The target is the nitrogen fixation protein NifZ from Vibrio.

Target sequence: MLINRPRFEPGHEVRVIRNIRNDGSFQDRDKGELLVTSGSIGIVRSYGDFLQSQRIYQVFIEAENKVVGVRESEVIDAALPWVPCLFRSQDKAKLTCSLTMFGKPLASKGDVIDVHRAYRNLDDGSVNYDVKFGEHIIRLEASRLTPVEA

Starting binder sequence: MDRKRRRLPNEKNMTKFQKELDRFADRLMDLIANAPGKTKKFLRQVLRVLVQEAGSGKKKHREILRIIRNFRGKLSRKERKVLKAIKKALKKNQ

The two are predicted to dock like this:
Amino acid sequence: MLINRPRFEPGHEVRVIRNIRNDGSFQDRDKGELLVTSGSIGIVRSYGDFLQSQRIYQVFIEAENKVVGVRESEVIDAALPWVPCLFRSQDKAKLTCSLTMFGKPLASKGDVIDVHRAYRNLDDGSVNYDVKFGEHIIRLEASRLTPVEA
Amino acid sequence: MDRKRRRLPNEKNMTKFQKELDRFADRLMDLIANAPGKTKKFLRQVLRVLVQEAGSGKKKHREILRIIRNFRGKLSRKERKVLKAIKKALKKNQ
Repeated sequence: MLINRPRFEPGHEVRVIRNIRNDGSFQDRDKGELLVTSGSIGIVRSYGDFLQSQRIYQVFIEAENKVVGVRESEVIDAALPWVPCLFRSQDKAKLTCSLTMFGKPLASKGDVIDVHRAYRNLDDGSVNYDVKFGEHIIRLEASRLTPVEA
Repeated sequence: MDRKRRRLPNEKNMTKFQKELDRFADRLMDLIANAPGKTKKFLRQVLRVLVQEAGSGKKKHREILRIIRNFRGKLSRKERKVLKAIKKALKKNQ
């Protein structure tokens, strides 16, 4: 790779996009214990490159008063709008709108559907879901899904 | 798969001055965790200057003096002590 500049310089504010758990490096916490919740804001303290050019940021997480190592793929610019990723594969979600396909009804507002997968665009922070309707897979913006009531 | 490491071993290649700034950054983090809103924002600005790779000690000193001069809030005794120590360390390393 010809460019070694980090996505984020030390001092930059970032947002963690997934839960981060203790791998044993925090000896005052249990191994596997949740250290940082998805959506947490932090300040980059430093960074380093590891095996196969994996970049790790040391990020100060204010809410935890801890510095936590996170991968470059696990953070976005904190200035981006935060869209929580509420669903993962095999979760059920409720539609906020009706859907049609080729002019025919596919689903109604309020229908419970199965989430096939979720993904986030690291450049703009948006979240989209692939949802399954029988043999069809449709990609929907996060705003088209809401949690099923407990 | 998450990488769950708390710290990277970049301390091995740090100068005395960089190690001193890193220790001040740790002290600022403790202050930030306990500070009220306006003071939090101010302390974050100081932290950002300290941790930036760019800038000599002289440039960091000028920028931090500017940030302090523009701050209109109250500071605790602990906060003032840490800021005084930072200013002194940066002045010494010009």

All structures and outcomes described here are computational predictions, and none has been checked by experiment.

## Candidate 1

L47E puts a carboxylate in the binder's third helix, where Leu47 rests against target Phe60. The result is a large predicted loss, and the variant cannot be placed reliably on the target. Burying a charge beside an aromatic ring probably costs both hydrophobic contact and hydration.

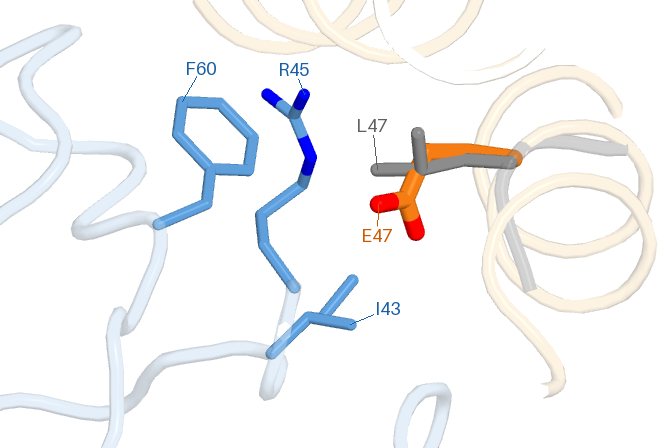
L47E near target Ile43, Arg45 and Phe60, with the variant laid onto the earlier pose (old side chain gray, new one orange, target residues blue). Dashes in these pictures mark polar contacts in a single prediction; the text goes by what most predictions agree on, which may be fewer bonds.

## Candidate 2

A33V enlarges a second-helix residue that touches target Asn65. Computed binding goes up, and this design becomes the incumbent, the best so far and the base for further changes. Val33 keeps the Asn65 contact and also reaches target Phe60, suggesting that a compact branched side chain fills space that alanine leaves open.

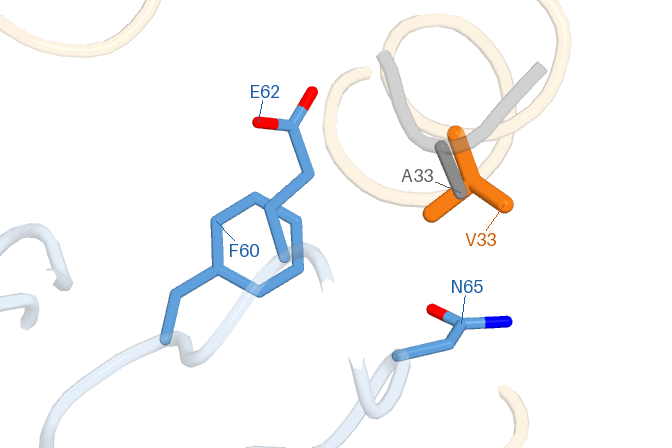
A33V with target Phe60, Glu62 and Asn65.

## Candidate 3

R44F and E53K are made together. Binder Arg44, in the third helix, lies against target Ile43 and forms a salt bridge with Glu62. Binder Glu53, in a loop, pairs with target Arg5, sits near Glu9 and touches Pro10 and Tyr47.

The candidate ranks lower and is dropped. Phe44 contacts target Ile43, Phe60 and Glu62, and Lys53 hydrogen-bonds to target Tyr47, but both salt bridges disappear, as does the contact of binder Val33 with Phe60. The new contacts apparently fail to compensate.

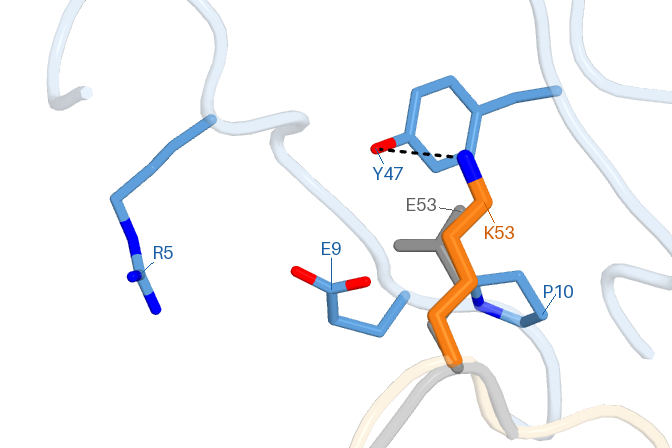
E53K with target Arg5, Glu9, Pro10 and Tyr47.

## Candidate 4

D22Q and V33G both alter the second helix. Binder Asp22 holds target Arg45 through a salt bridge and a backbone hydrogen bond, while Val33 touches target Phe60 and Asn65.

Computed binding goes down sharply. Gln22 merely rests against Arg45, and Gly33 only grazes Asn65. The lost charge pair, the lost packing and glycine's poor helix propensity could each contribute.

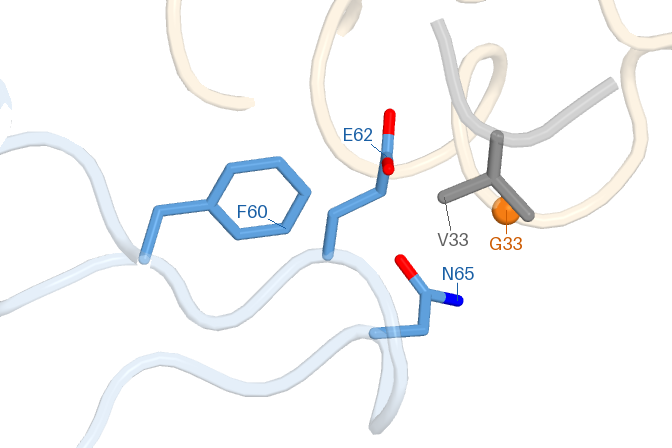
V33G with target Phe60, Glu62 and Asn65.

## Candidate 5

D2K reverses a charge in the binder's N-terminal loop, at a position with no persistent target contact in the incumbent. M29E replaces a second-helix methionine lying against target Arg45, Phe60 and Val67.

The pair brings a predicted gain and is carried forward. Glu29 still touches Arg45 and Phe60 and adds a salt bridge to Arg45, while Lys2 brushes target Asn65 and Lys66. Binder Asn10 and Glu11 gain hydrogen bonds to the target's Tyr47 backbone and Ser46, respectively. The salt bridge is a plausible cause, although neither change is tested alone.

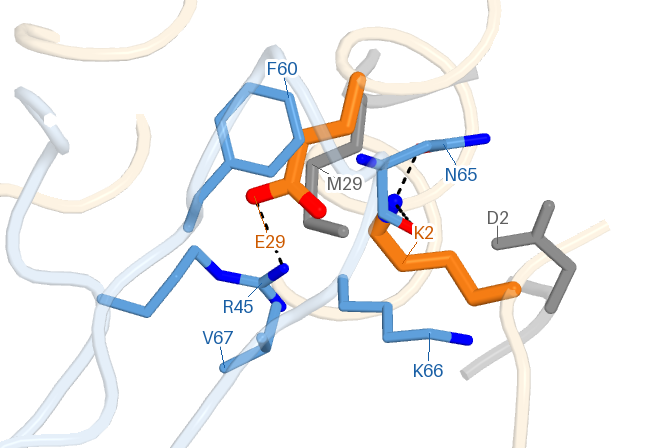
M29E and D2K with target Arg45, Phe60, Asn65, Lys66 and Val67.

## Candidate 6

M1Q replaces the binder's first residue, which has no lasting contact with the target. The change is predicted to be neutral and is not kept. Gln1 is equally unengaged, consistent with a loose terminus.

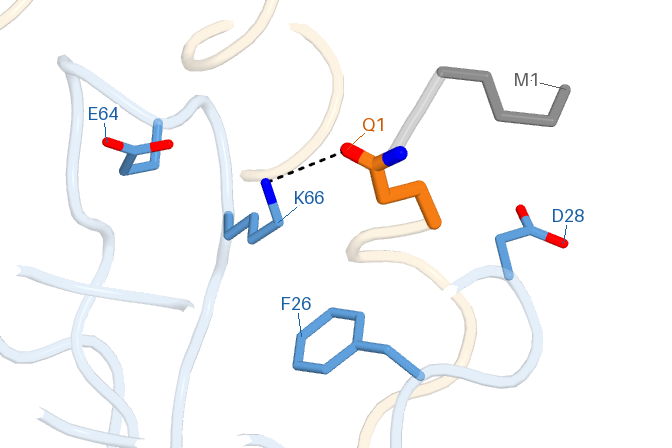
M1Q with target Phe26, Asp28, Glu64 and Lys66, the old binder laid onto the new pose.

## Candidate 7

L8K and A25P are combined. Binder Leu8, in the N-terminal loop, nestles among target Tyr47, Gly48, Phe50, Ile56 and Gln58. Ala25, in the second helix, touches target Arg45.

This candidate ranks far lower. Lys8 only skims Phe50 and Gln58, and although Pro25 still meets Arg45, the binder moves and its Arg6, Glu11 and Asp22 lose hydrogen bonds to the target. Lysine probably suits the largely hydrophobic patch poorly, and proline may distort the helix.

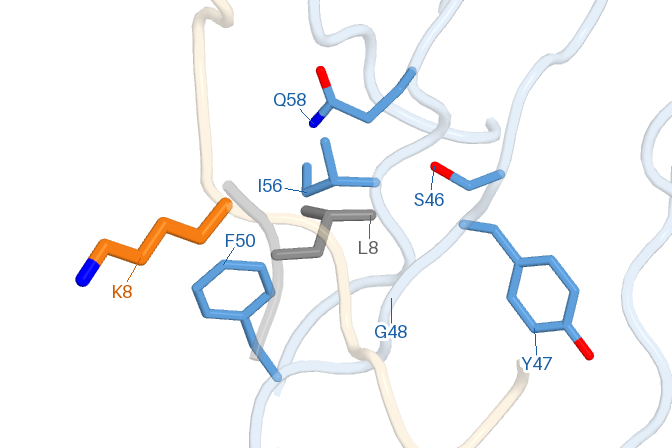
L8K with target Ser46, Tyr47, Gly48, Phe50, Ile56 and Gln58.

## Candidate 8

R44E reverses the charge of the binder arginine that touches target Ile43 and pairs with Glu62. On its own it is predicted to be strongly deleterious, and no credible binding arrangement emerges. An attraction to Glu62 presumably becomes a repulsion.

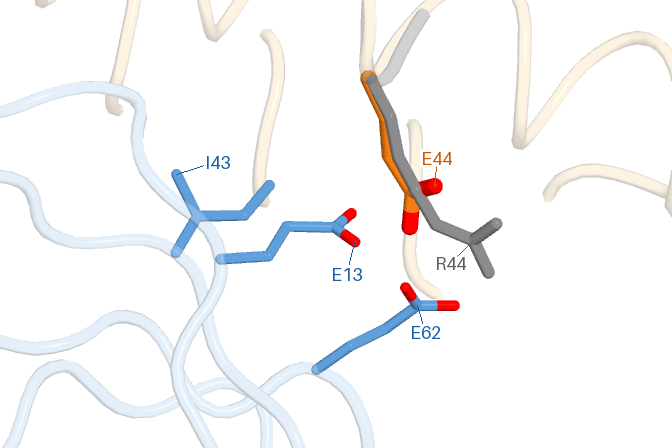
R44E near target Glu13, Ile43 and Glu62, with the variant laid onto the earlier pose.

## Candidate 9

R5M removes a binder loop arginine that contacts target Gln58 and Val67 and lies near the like-charged Arg45. V33L enlarges the binder valine beside target Phe60 and Asn65.

A large predicted loss follows. Met5 touches target Ser25, Phe26 and Val68 and forms a backbone hydrogen bond with Val67. Leu33, however, no longer reaches Phe60, and binder Asn10 loses its bond to target Tyr47. Leucine may fit less well than valine, but these mixed contacts do not explain the size of the loss.

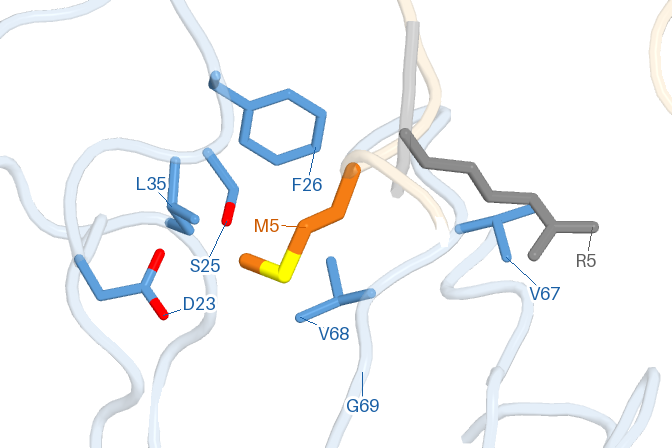
R5M with target Asp23, Ser25, Phe26, Leu35, Val67, Val68 and Gly69.

## Candidate 10

A25R lengthens the binder alanine facing target Arg45. R48K replaces a third-helix arginine that touches target Gly11 and Ile43 and pairs with Glu13.

Computed binding falls steeply. Lys48 preserves those contacts, salt bridge included, whereas Arg25 brings positive charge up against Arg45. The binder is displaced, and its Leu8 leaves target Ile56. Repulsion at position 25 is the likelier cause, though it is not isolated.

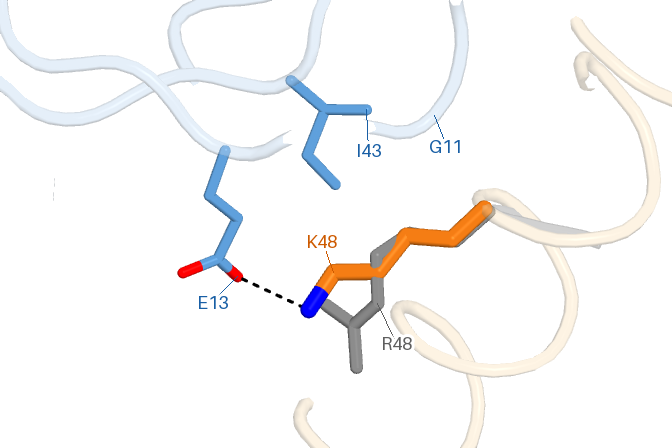
R48K with target Gly11, Glu13 and Ile43.

## Candidate 11

K40E alters a third-helix lysine that lies against target Glu62 and forms a salt bridge with it. The variant ranks far below the incumbent and has no dependable docked position. As with R44E, the likely problem is an acid facing Glu62.

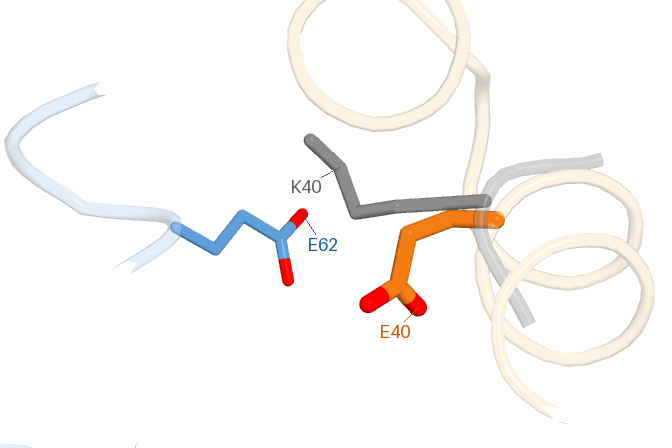
K40E with target Glu62.

## Candidate 12

M1Q returns, now with K4S. In the binder's N-terminal loop, Met1 has no stable contact and Lys4 only brushes target Ser25 and Phe26.

The combination is predicted to be beneficial and becomes the incumbent. Ser4 hydrogen-bonds to Ser25 and rests on Phe26. Gln1 now bonds to the target backbone at Ser25, Gln27 and Asp28, and also engages Phe26 and Lys66. Binder Lys2 and Arg5 gain backbone bonds to target Val67 and Ser25, respectively, and Arg5 leaves the vicinity of target Arg45.

Because M1Q alone is neutral, the gain appears to depend on K4S, perhaps because the smaller serine lets the loop settle where Gln1 can contribute.

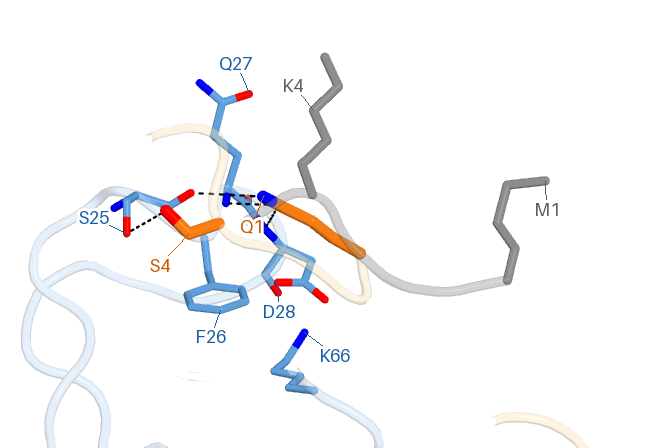
M1Q and K4S with target Ser25, Phe26, Gln27, Asp28 and Lys66, the old binder laid onto the new pose.

## Candidate 13

D26K reverses a second-helix charge paired with target Arg45. R48H shortens the binder arginine that bonds to the target's Gly11 backbone and touches Glu13 and Ile43.

The predicted loss is large. Lys26 hardly meets Arg45, His48 retains only a faint contact with Gly11, and the binder repositions, with its Gln1 losing contacts to target Ser25, Phe26 and Gln27. Repulsion from Arg45 and histidine's shorter reach are both plausible causes.

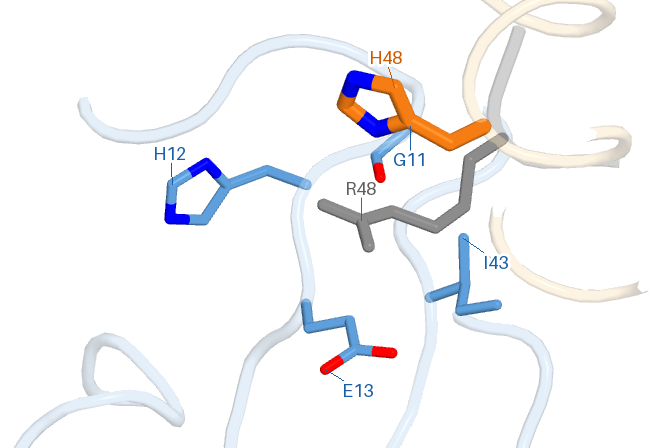
R48H with target Gly11, His12, Glu13 and Ile43.

## Candidate 14

D22E lengthens a binder acid paired with target Arg45, and V51E replaces a third-helix valine resting on target Pro10. Computed binding drops heavily, with no trustworthy model of the complex. Glutamate may be ill suited to the nonpolar proline ring, or the longer acid may upset the Arg45 pairing. The two effects cannot be separated.

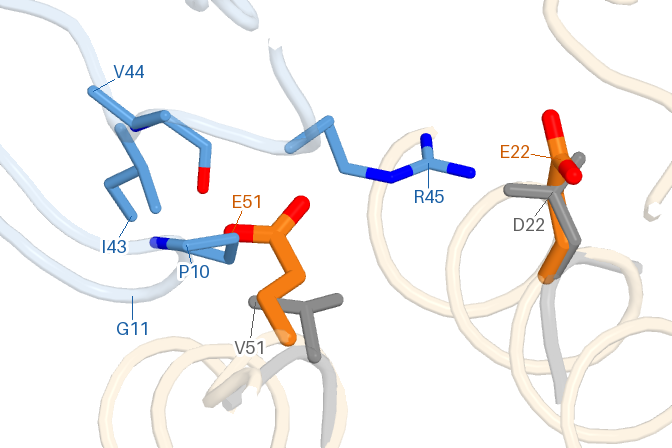
V51E and D22E near target Pro10, Gly11, Ile43, Val44 and Arg45, with the variant laid onto the earlier pose.

## Candidate 15

R5D replaces the binder loop arginine now hydrogen-bonded to target Ser25 and Gln27. E29A truncates the binder glutamate that pairs with target Arg45 and touches Phe60.

The design ranks lower. Asp5 lies against target Phe50 instead, and Ala29 keeps only Phe60. In the altered pose, binder Arg6 gains contacts around target Ile20, Asp23 and Ser25, while binder Gln1 loses several. The missing salt bridge and the rearranged loop may both matter.

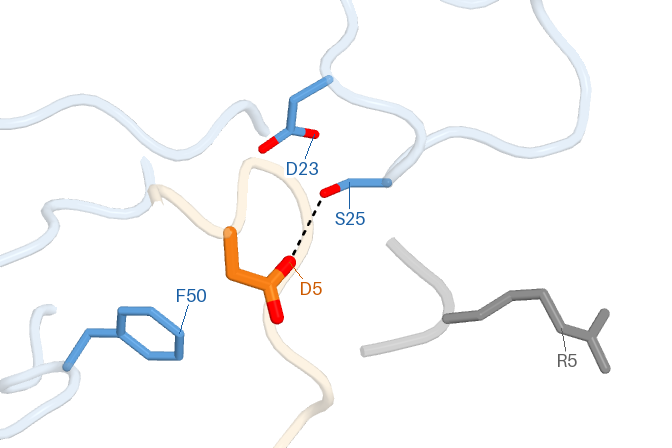
R5D with target Asp23, Ser25 and Phe50, the old binder laid onto the new pose.

## Candidate 16

E29W and R44L put hydrophobic side chains in place of binder Glu29, which pairs with target Arg45 and touches Phe60, and Arg44, which pairs with target Glu62 and touches Ile43.

The pair is predicted to be strongly deleterious. Trp29 spreads over target Ile43, Phe60, Ile61 and Glu62, and Leu44 keeps Ile43, but both salt bridges vanish. The binder moves, again loosening its Gln1. Extra nonpolar contact seems a poor substitute for these charge pairs.

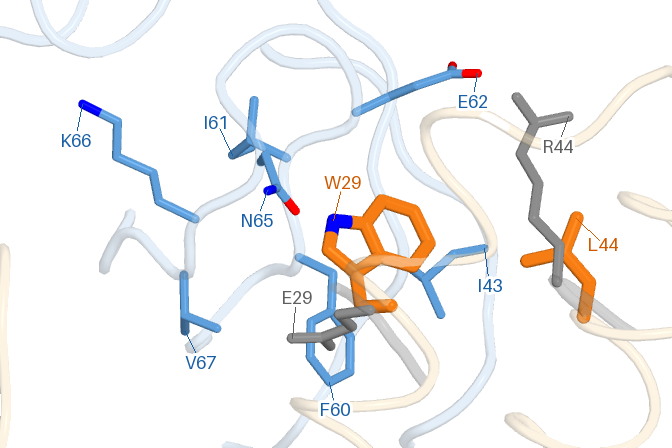
E29W and R44L with target Ile43, Phe60, Ile61, Glu62, Asn65, Lys66 and Val67.

## What the predictions favor

Candidate 12 is the best design overall. It carries M1Q, D2K, K4S, M29E and A33V, ranks far higher than the starting binder and has a confidently predicted interface.

Final binder sequence: QKRSRRRLPNEKNMTKFQKELDRFADRLEDLIVNAPGKTKKFLRQVLRVLVQEAGSGKKKHREILRIIRNFRGKLSRKERKVLKAIKKALKKNQ

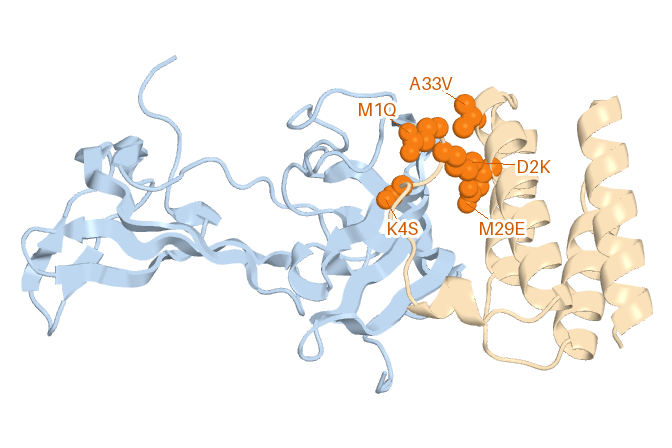
The final complex, with the target pale blue, the binder pale orange and side chains that differ from the start as orange spheres.

The predictions favor complementary charges around two target residues. Arg45 is met by binder Asp22, Asp26 and Glu29, with a small alanine at 25, and Glu62 by binder Lys40 and Arg44. Single changes directly support the latter two positions, whereas the evidence for the acids comes from paired changes.

Moderately sized hydrophobic residues are preferred at binder positions 47 (initially against target Phe60), 33 (valine, beside Asn65) and, less certainly, 8 (on Ile56 and Gln58) and 51 (on Pro10). Binder Arg48 supplies a long polar reach toward target Gly11 and Glu13. At the binder's N-terminus, a small serine at 4, accompanied by Gln1, favors hydrogen bonding along the target's Ser25 to Asp28 loop.

The predictions disfavor acids facing Glu62, added positive charge beside Arg45, charges at the hydrophobic contacts, glycine or proline in the second helix, and the exchange of salt bridges for hydrophobic bulk.